# Tuning a minibinder against YqfT

The target is the uncharacterized protein YqfT from Bacillus subtilis.

Target sequence: MILFQRIILQRLNQATADDLLKYSKQYGISLTRSQAVEVANLLYGKNVNIFNESERMRLLKQVETITSKETAQTVNELFKQFTS

Starting binder sequence: SRKERRKRILENARKARKIVEKYKDSEEIIDALVRFLIILLLAMLEPSPEEQFKALDRAAKKFLKTLKKIAKKLQ

A model of the two together, with the target as the first chain:
Amino acid sequence: MILFQRIILQRLNQATADDLLKYSKQYGISLTRSQAVEVANLLYGKNVNIFNESERMRLLKQVETITSKETAQTVNELFKQFTS
Amino acid sequence: SRKERRKRILENARKARKIVEKYKDSEEIIDALVRFLIILLLAMLEPSPEEQFKALDRAAKKFLKTLKKIAKKLQ
């Protein structure tokens, strides 16, 4: 499990605004470049450990200040599906 | 309803988790998971809760479908 988690964390740490815009188009999410830059700044080079509950909740809260609490709670549950 | 959509989202994610656990050494599975995790964050940016949950529902369905395709190739 540690190697699997490490690879995921490394790729999240390298996510760029261009990557986010590409993924949003693939999934039909309306994303502006400004939003992509904002989210990328929360990930790129920040070494966020989404498998750590405190760090994950902090990330979701930072993104939540843009949106809604109910959605953040559901997203947290989805992340938890992949943390063990 | 939103409660039903949420339940479906989580059910699809549970099915996806089983595939990920089985094939977690696969770079294609890891790539799909990383994209999905990023999309979860981006779905939060949709302008309303209704739009956000619709995006999560589509993402979970697409993720599961993608994982099933990869798993079929890895068998």

All structures and binding changes here are computational predictions, unconfirmed by measurement.

## 1. R35→F

Binder R35 rests against target Y23. What happens with the mutation R35→F?

Predicted binding is greatly impaired, so the starting design stays. F35 still meets Y23, but binder I38 loses target L20, and binder V20 and L33 lose target F4. A rigid ring may disturb the wider fit.

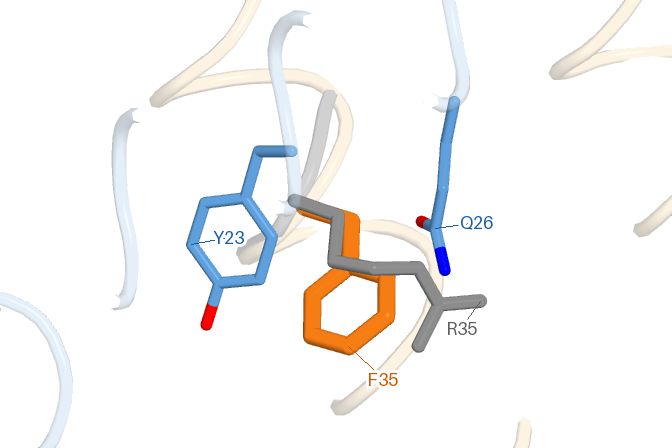
R35→F beside Y23 and Q26, with the old side chain gray, the new one orange and target residues blue. Here and below, any dashes link polar atoms that lie close in one sampled model; a bond that most other predictions lack is treated as absent in the text.

## 2. I39→A

Binder I39, in helix 2, nestles against target Y23, Y27 and I29. How does I39→A fare?

The modelled interaction gets weaker, and I39 stays. Alanine reaches only Y27, probably leaving this hydrophobic patch underfilled.

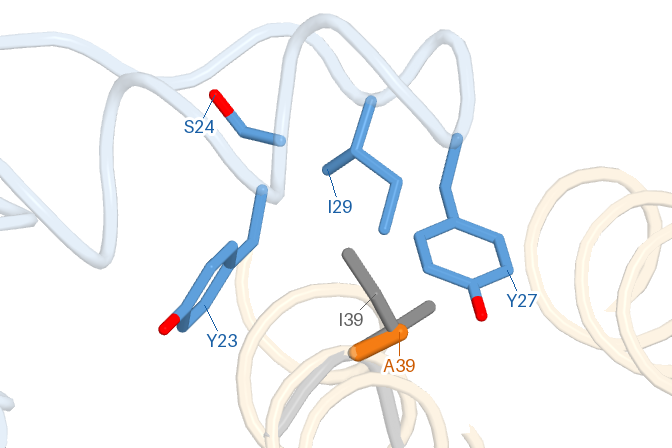
I39→A with target Y23, Y27 and I29.

## 3. I39→K

What if the same isoleucine, lying against target Y23, Y27 and I29, undergoes I39→K?

Predicted binding is about the same, and the mutation is set aside. K39 keeps Y27 and I29, suggesting that lysine's hydrocarbon stem can stand in for isoleucine.

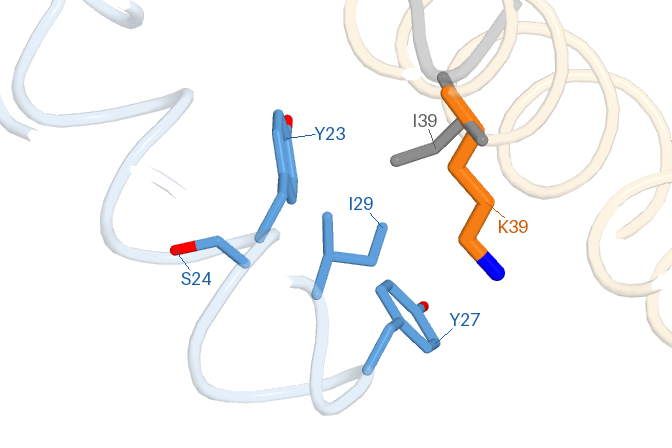
I39→K with target Y23, Y27 and I29.

## 4. R6→H

In helix 1, binder R6 hydrogen-bonds to target T74. What does R6→H do?

It is predicted to boost binding, giving the best design so far. H6 keeps the hydrogen bond and also presses against T74, so the compact ring may fit this helix surface more closely.

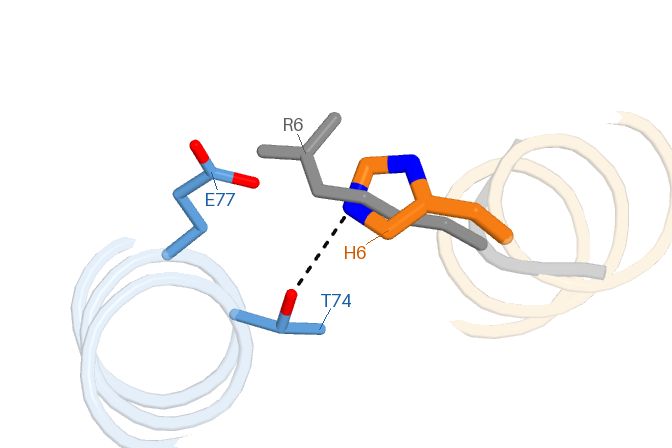
R6→H with target T74 and E77.

## 5. H6→R, K24→P and L45→K

Binder H6 bonds to target T74, binder K24 touches target F4, and binder L45 meets target Q35, I66 and T67. What follows from H6→R, K24→P and L45→K together?

The modelled interaction hardly changes, and none is kept. R6 bonds to T74 and pairs with target E77, P24 only grazes the target, and K45 forms a salt bridge with target E38. Gains and losses may cancel.

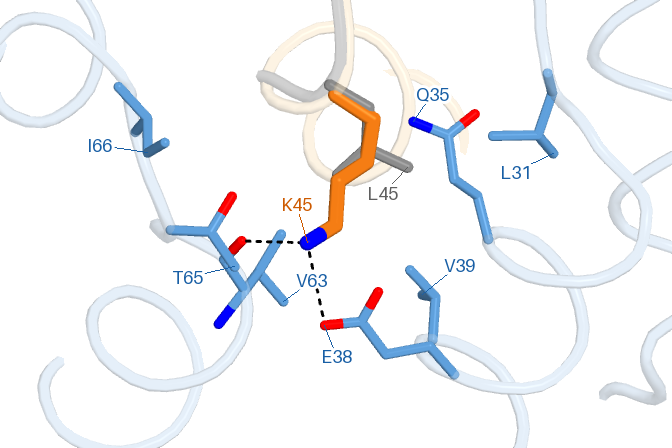
L45→K with target L31, Q35, E38, V39 and V63.

## 6. R17→K

Binder R17 lies against target Q81 and F82 and hydrogen-bonds to the Q81 backbone. How does R17→K compare?

Predicted binding holds level, and R17 stays. K17 touches both residues without the hydrogen bond, which suggests that the bond contributes little.

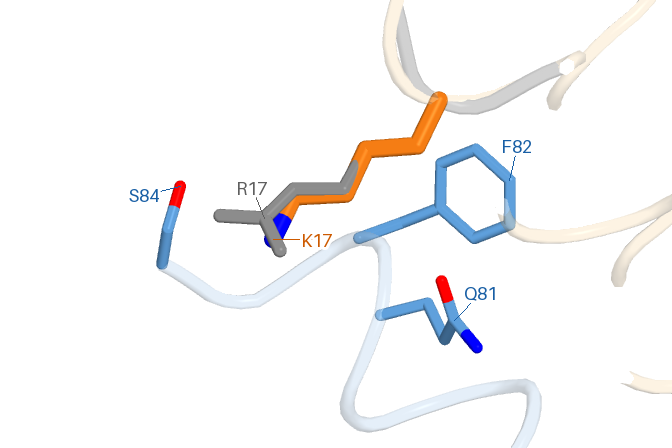
R17→K with target Q81, F82 and S84.

## 7. R2→K, L33→V and L56→I

Binder R2 pairs with target E70, binder L33 touches target F4, I8 and F82, and binder L56 meets target T74 and V75. What comes of R2→K, L33→V and L56→I?

By the model, this design is about as likely to bind, and it is set aside. V33 loses F82, while K2 and I56 make no lasting contact. The contacts do not explain why these losses cost so little.

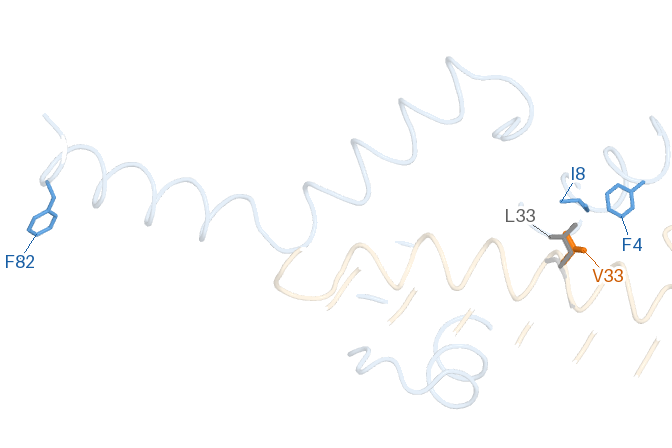
L33→V with target F4, I8 and F82.

## 8. R17→K, L45→K and D57→E

Binder R17 contacts target Q81 and F82, binder L45 touches target Q35, I66 and T67, and binder D57 has no stable target partner. What do R17→K, L45→K and D57→E do?

Together they are predicted to improve binding, and all three carry forward. K17 keeps its packing and E57 stays unengaged. K45 lies along target L31, V39 and V63, forms a salt bridge with target E38 and hydrogen-bonds to the V63 backbone. Its nonpolar stem and charged tip plausibly suit this mixed site, though no design tests it alone.

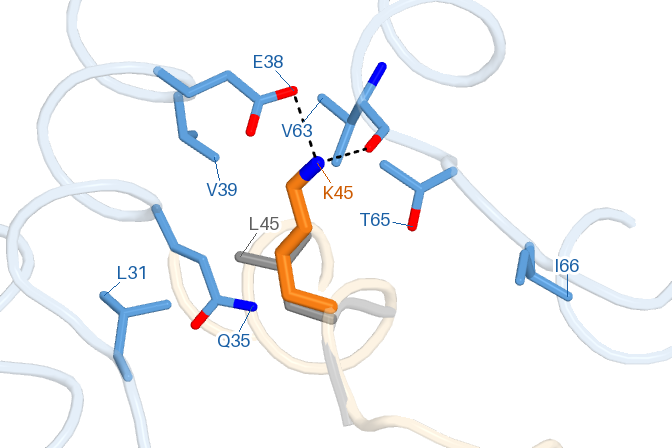
L45→K with target L31, E38, V39, V63 and T65.

## 9. R14→K

Binder R14 only brushes target Q81. What is the effect of R14→K?

Predicted binding is essentially unchanged, and R14 stays. K14 also just skims Q81, so this swap of positive side chains is probably too peripheral to matter.

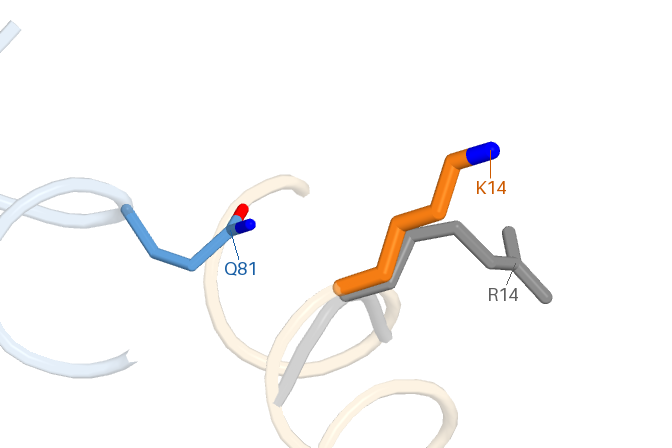
R14→K with target Q81.

## 10. I39→W

Binder I39 still sits against target Y23, Y27 and I29. How does I39→W fare?

The modelled interaction gets much weaker, and the mutation is dropped. W39 touches only Y27, while binder R35 leaves Y23 and nears the like charge of target R11. Tryptophan seems too bulky here. Like alanine, and unlike the tolerated lysine, it loses I29.

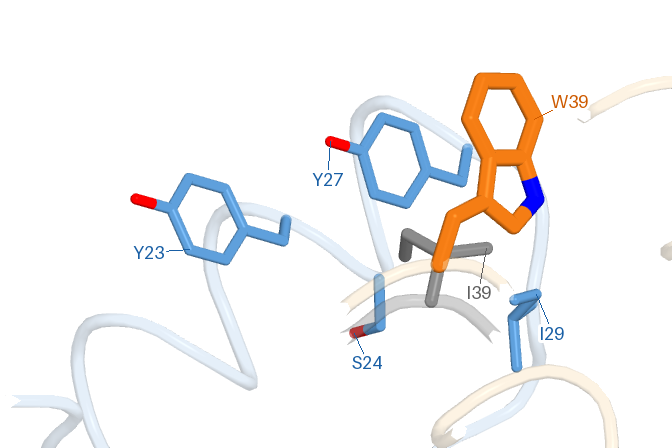
I39→W with target Y23, Y27 and I29.

## 11. L41→V

Binder L41 sits among target L43, L59, V63 and F79. What happens with L41→V?

The design is more likely to bind, by the model, and becomes the best design so far. V41 trades target L43 for L60. Nearby, binder L37 gains target F51, and binder M44 makes a backbone hydrogen bond with target T65. The smaller side chain may let helix 2 settle more snugly.

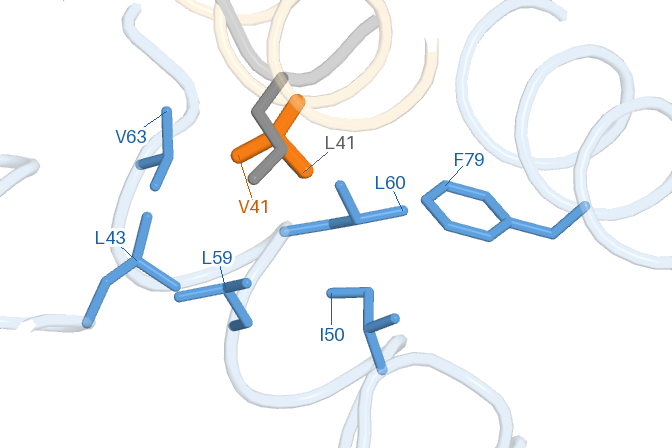
L41→V with target L43, L59, L60, V63 and F79.

## 12. R14→K, E46→K and F53→L

Binder R14 grazes target Q81, binder E46 skims target loops around S30 and T65, and binder F53 covers target E70, T71 and T74. What do R14→K, E46→K and F53→L bring?

Predicted binding stays much the same, and none is kept. Both lysines remain marginal, and L53 touches only E70. The aromatic ring appears dispensable in this combination.

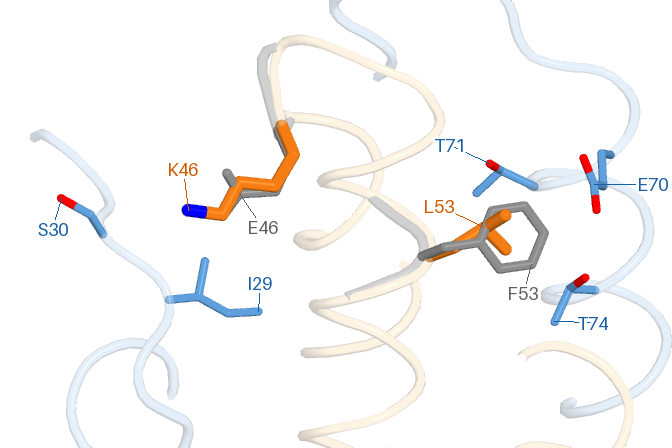
F53→L and E46→K with target I29, S30, E70, T71 and T74.

## 13. E21→M

Binder E21 has no consistent contact with the target. What does E21→M change?

The modelled interaction is about as strong, so E21 stays. M21 reaches target M1, but binder F36 loses target F82. A contact at the chain's tip may add too little to matter.

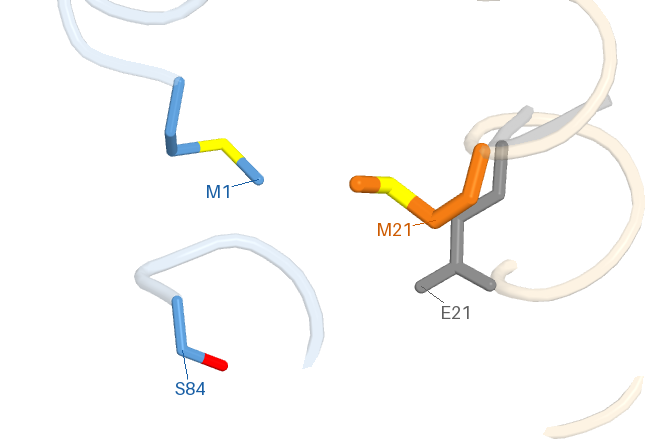
E21→M with target M1 and S84.

## 14. R2→E, L37→T and M44→T

Binder R2 pairs with target E70, and binder L37 touches target F51 and F79. Binder M44 lies against target E64, T71 and A72. What follows from R2→E, L37→T and M44→T?

They are predicted to diminish binding sharply and are dropped. E2 faces the like charge of E70, T37 trades F51 for target I50, and T44 loses T71 and A72. Repulsion and reduced hydrophobic packing could both contribute, but their shares cannot be separated.

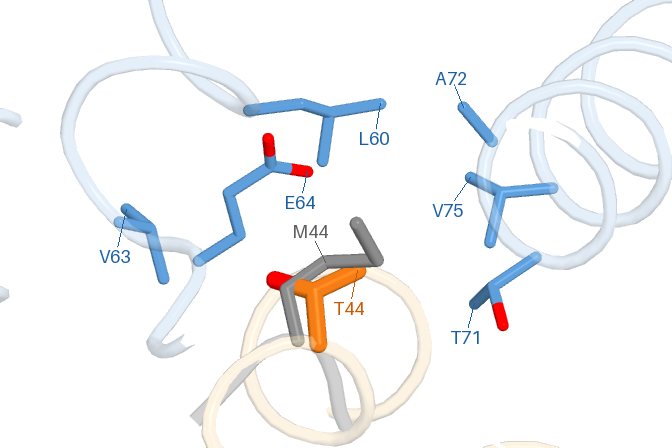
M44→T with target E64, T71 and A72.

## 15. H6→R, R35→E and V41→L

Binder H6 bonds to target T74 and E77, binder R35 touches target Y23, and binder V41 meets target L59, L60, V63 and F79. How do H6→R, R35→E and V41→L fare?

Predicted binding is roughly level, and the best design so far stands. R6 bonds only to T74, L41 regains its earlier partners, and E35 touches target Y23 and Y27. Since two earlier gains are undone without clear cost, glutamate may compensate, though it is not tested alone.

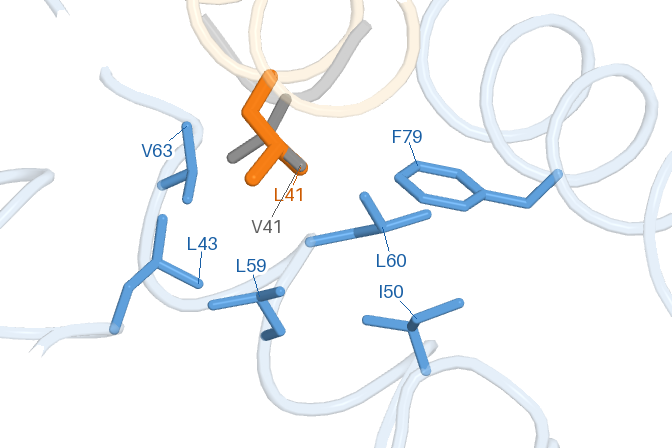
V41→L with target L43, L59, L60, V63 and F79.

## 16. L56→W

In helix 3, binder L56 rests on target T74 and V75. What does L56→W do?

The design is far less likely to bind, by the model, and L56 stays. W56 adds target T71, but binder H6 loses its hold on T74. The large ring probably crowds this surface and shifts the surrounding fit.

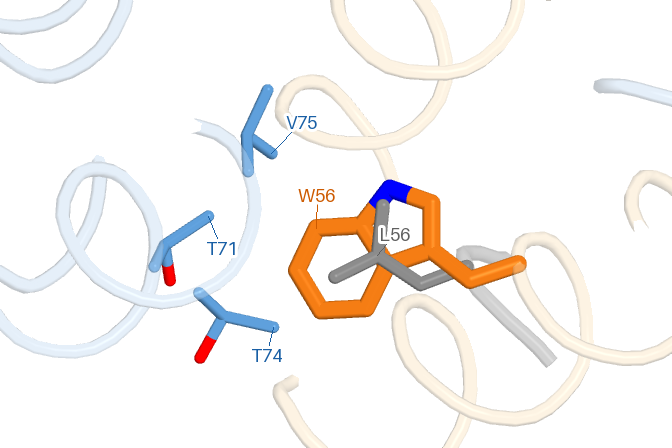
L56→W with target T71, T74 and V75.

## 17. A55→L

Binder A55 touches I29 in a target loop. What results from A55→L?

The modelled interaction is little altered, and A55 stays. L55 still meets only I29, suggesting room for a larger side chain but little to gain from one.

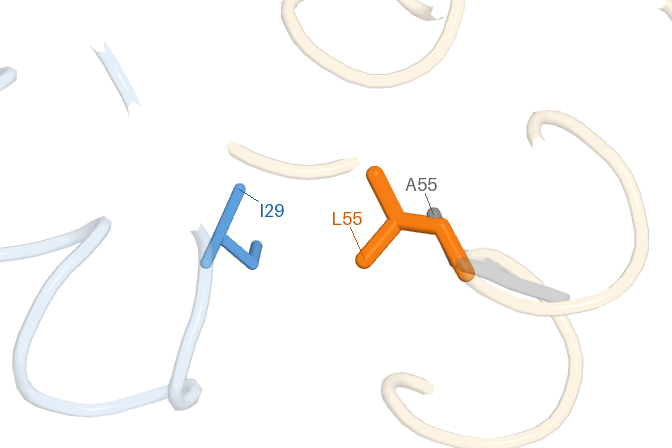
A55→L with target I29.

## 18. M44→A

Binder M44 contacts target E64, T71 and A72, and its backbone bonds to that of target T65. What happens with M44→A?

It is predicted to impair binding severely and is dropped. A44 makes only glancing contact, and neighboring binder K45 loses target L31 and V39. Methionine's long side chain probably anchors this end of helix 2.

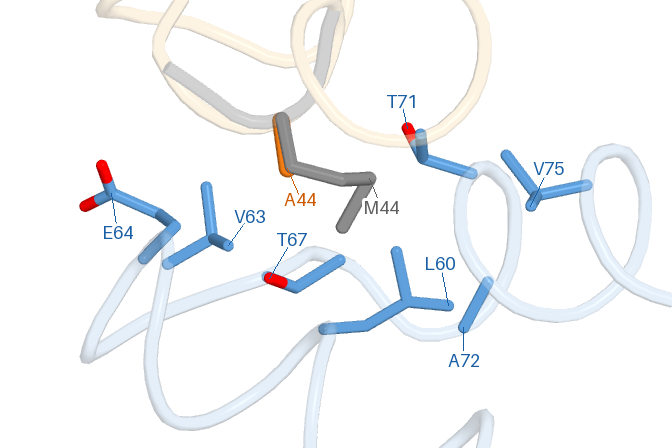
M44→A with target V63, E64, T67, T71 and A72.

## What the predictions favor

The best design overall is design 11, carrying R6→H, R17→K, L41→V, L45→K and D57→E. It is predicted to bind far better than the starting design.

Final sequence: SRKERHKRILENARKAKKIVEKYKDSEEIIDALVRFLIILVLAMKEPSPEEQFKALERAAKKFLKTLKKIAKKLQ

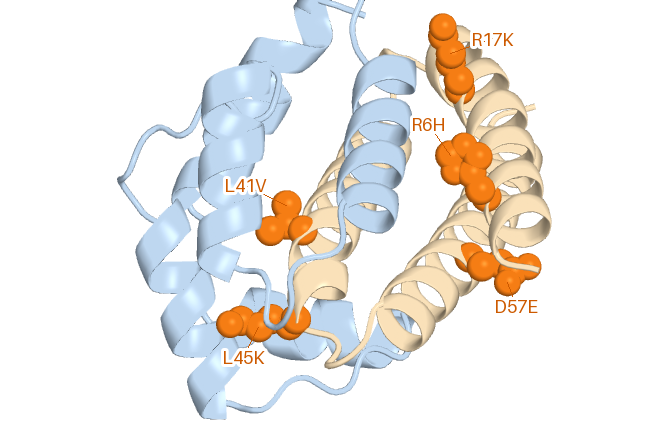
The final complex, with the target pale blue, the binder pale orange and side chains that differ from the start as orange spheres.

The modelled interface centers on the hydrophobic face of binder helix 2, including L37, I38, I39, L40, V41, L42 and M44. The predictions favor a compact valine at 41 and a long methionine at 44. Position 39 suits isoleucine or lysine, both of which reach target I29. Lysine at 45 appears to complement target E38 and its nonpolar neighbors, although that evidence comes from combined mutations. On helix 1, histidine at 6 is favored against target T74.

The predictions argue against phenylalanine at binder position 35, tryptophan at 39 or 56, and alanine at 39 or 44. A negative charge facing target E70 and threonines at binder positions 37 and 44 are disfavored as a group. Single swaps at binder positions 14, 17, 21 and 55 make little predicted difference, so side-chain fit along helix 2 deserves attention first.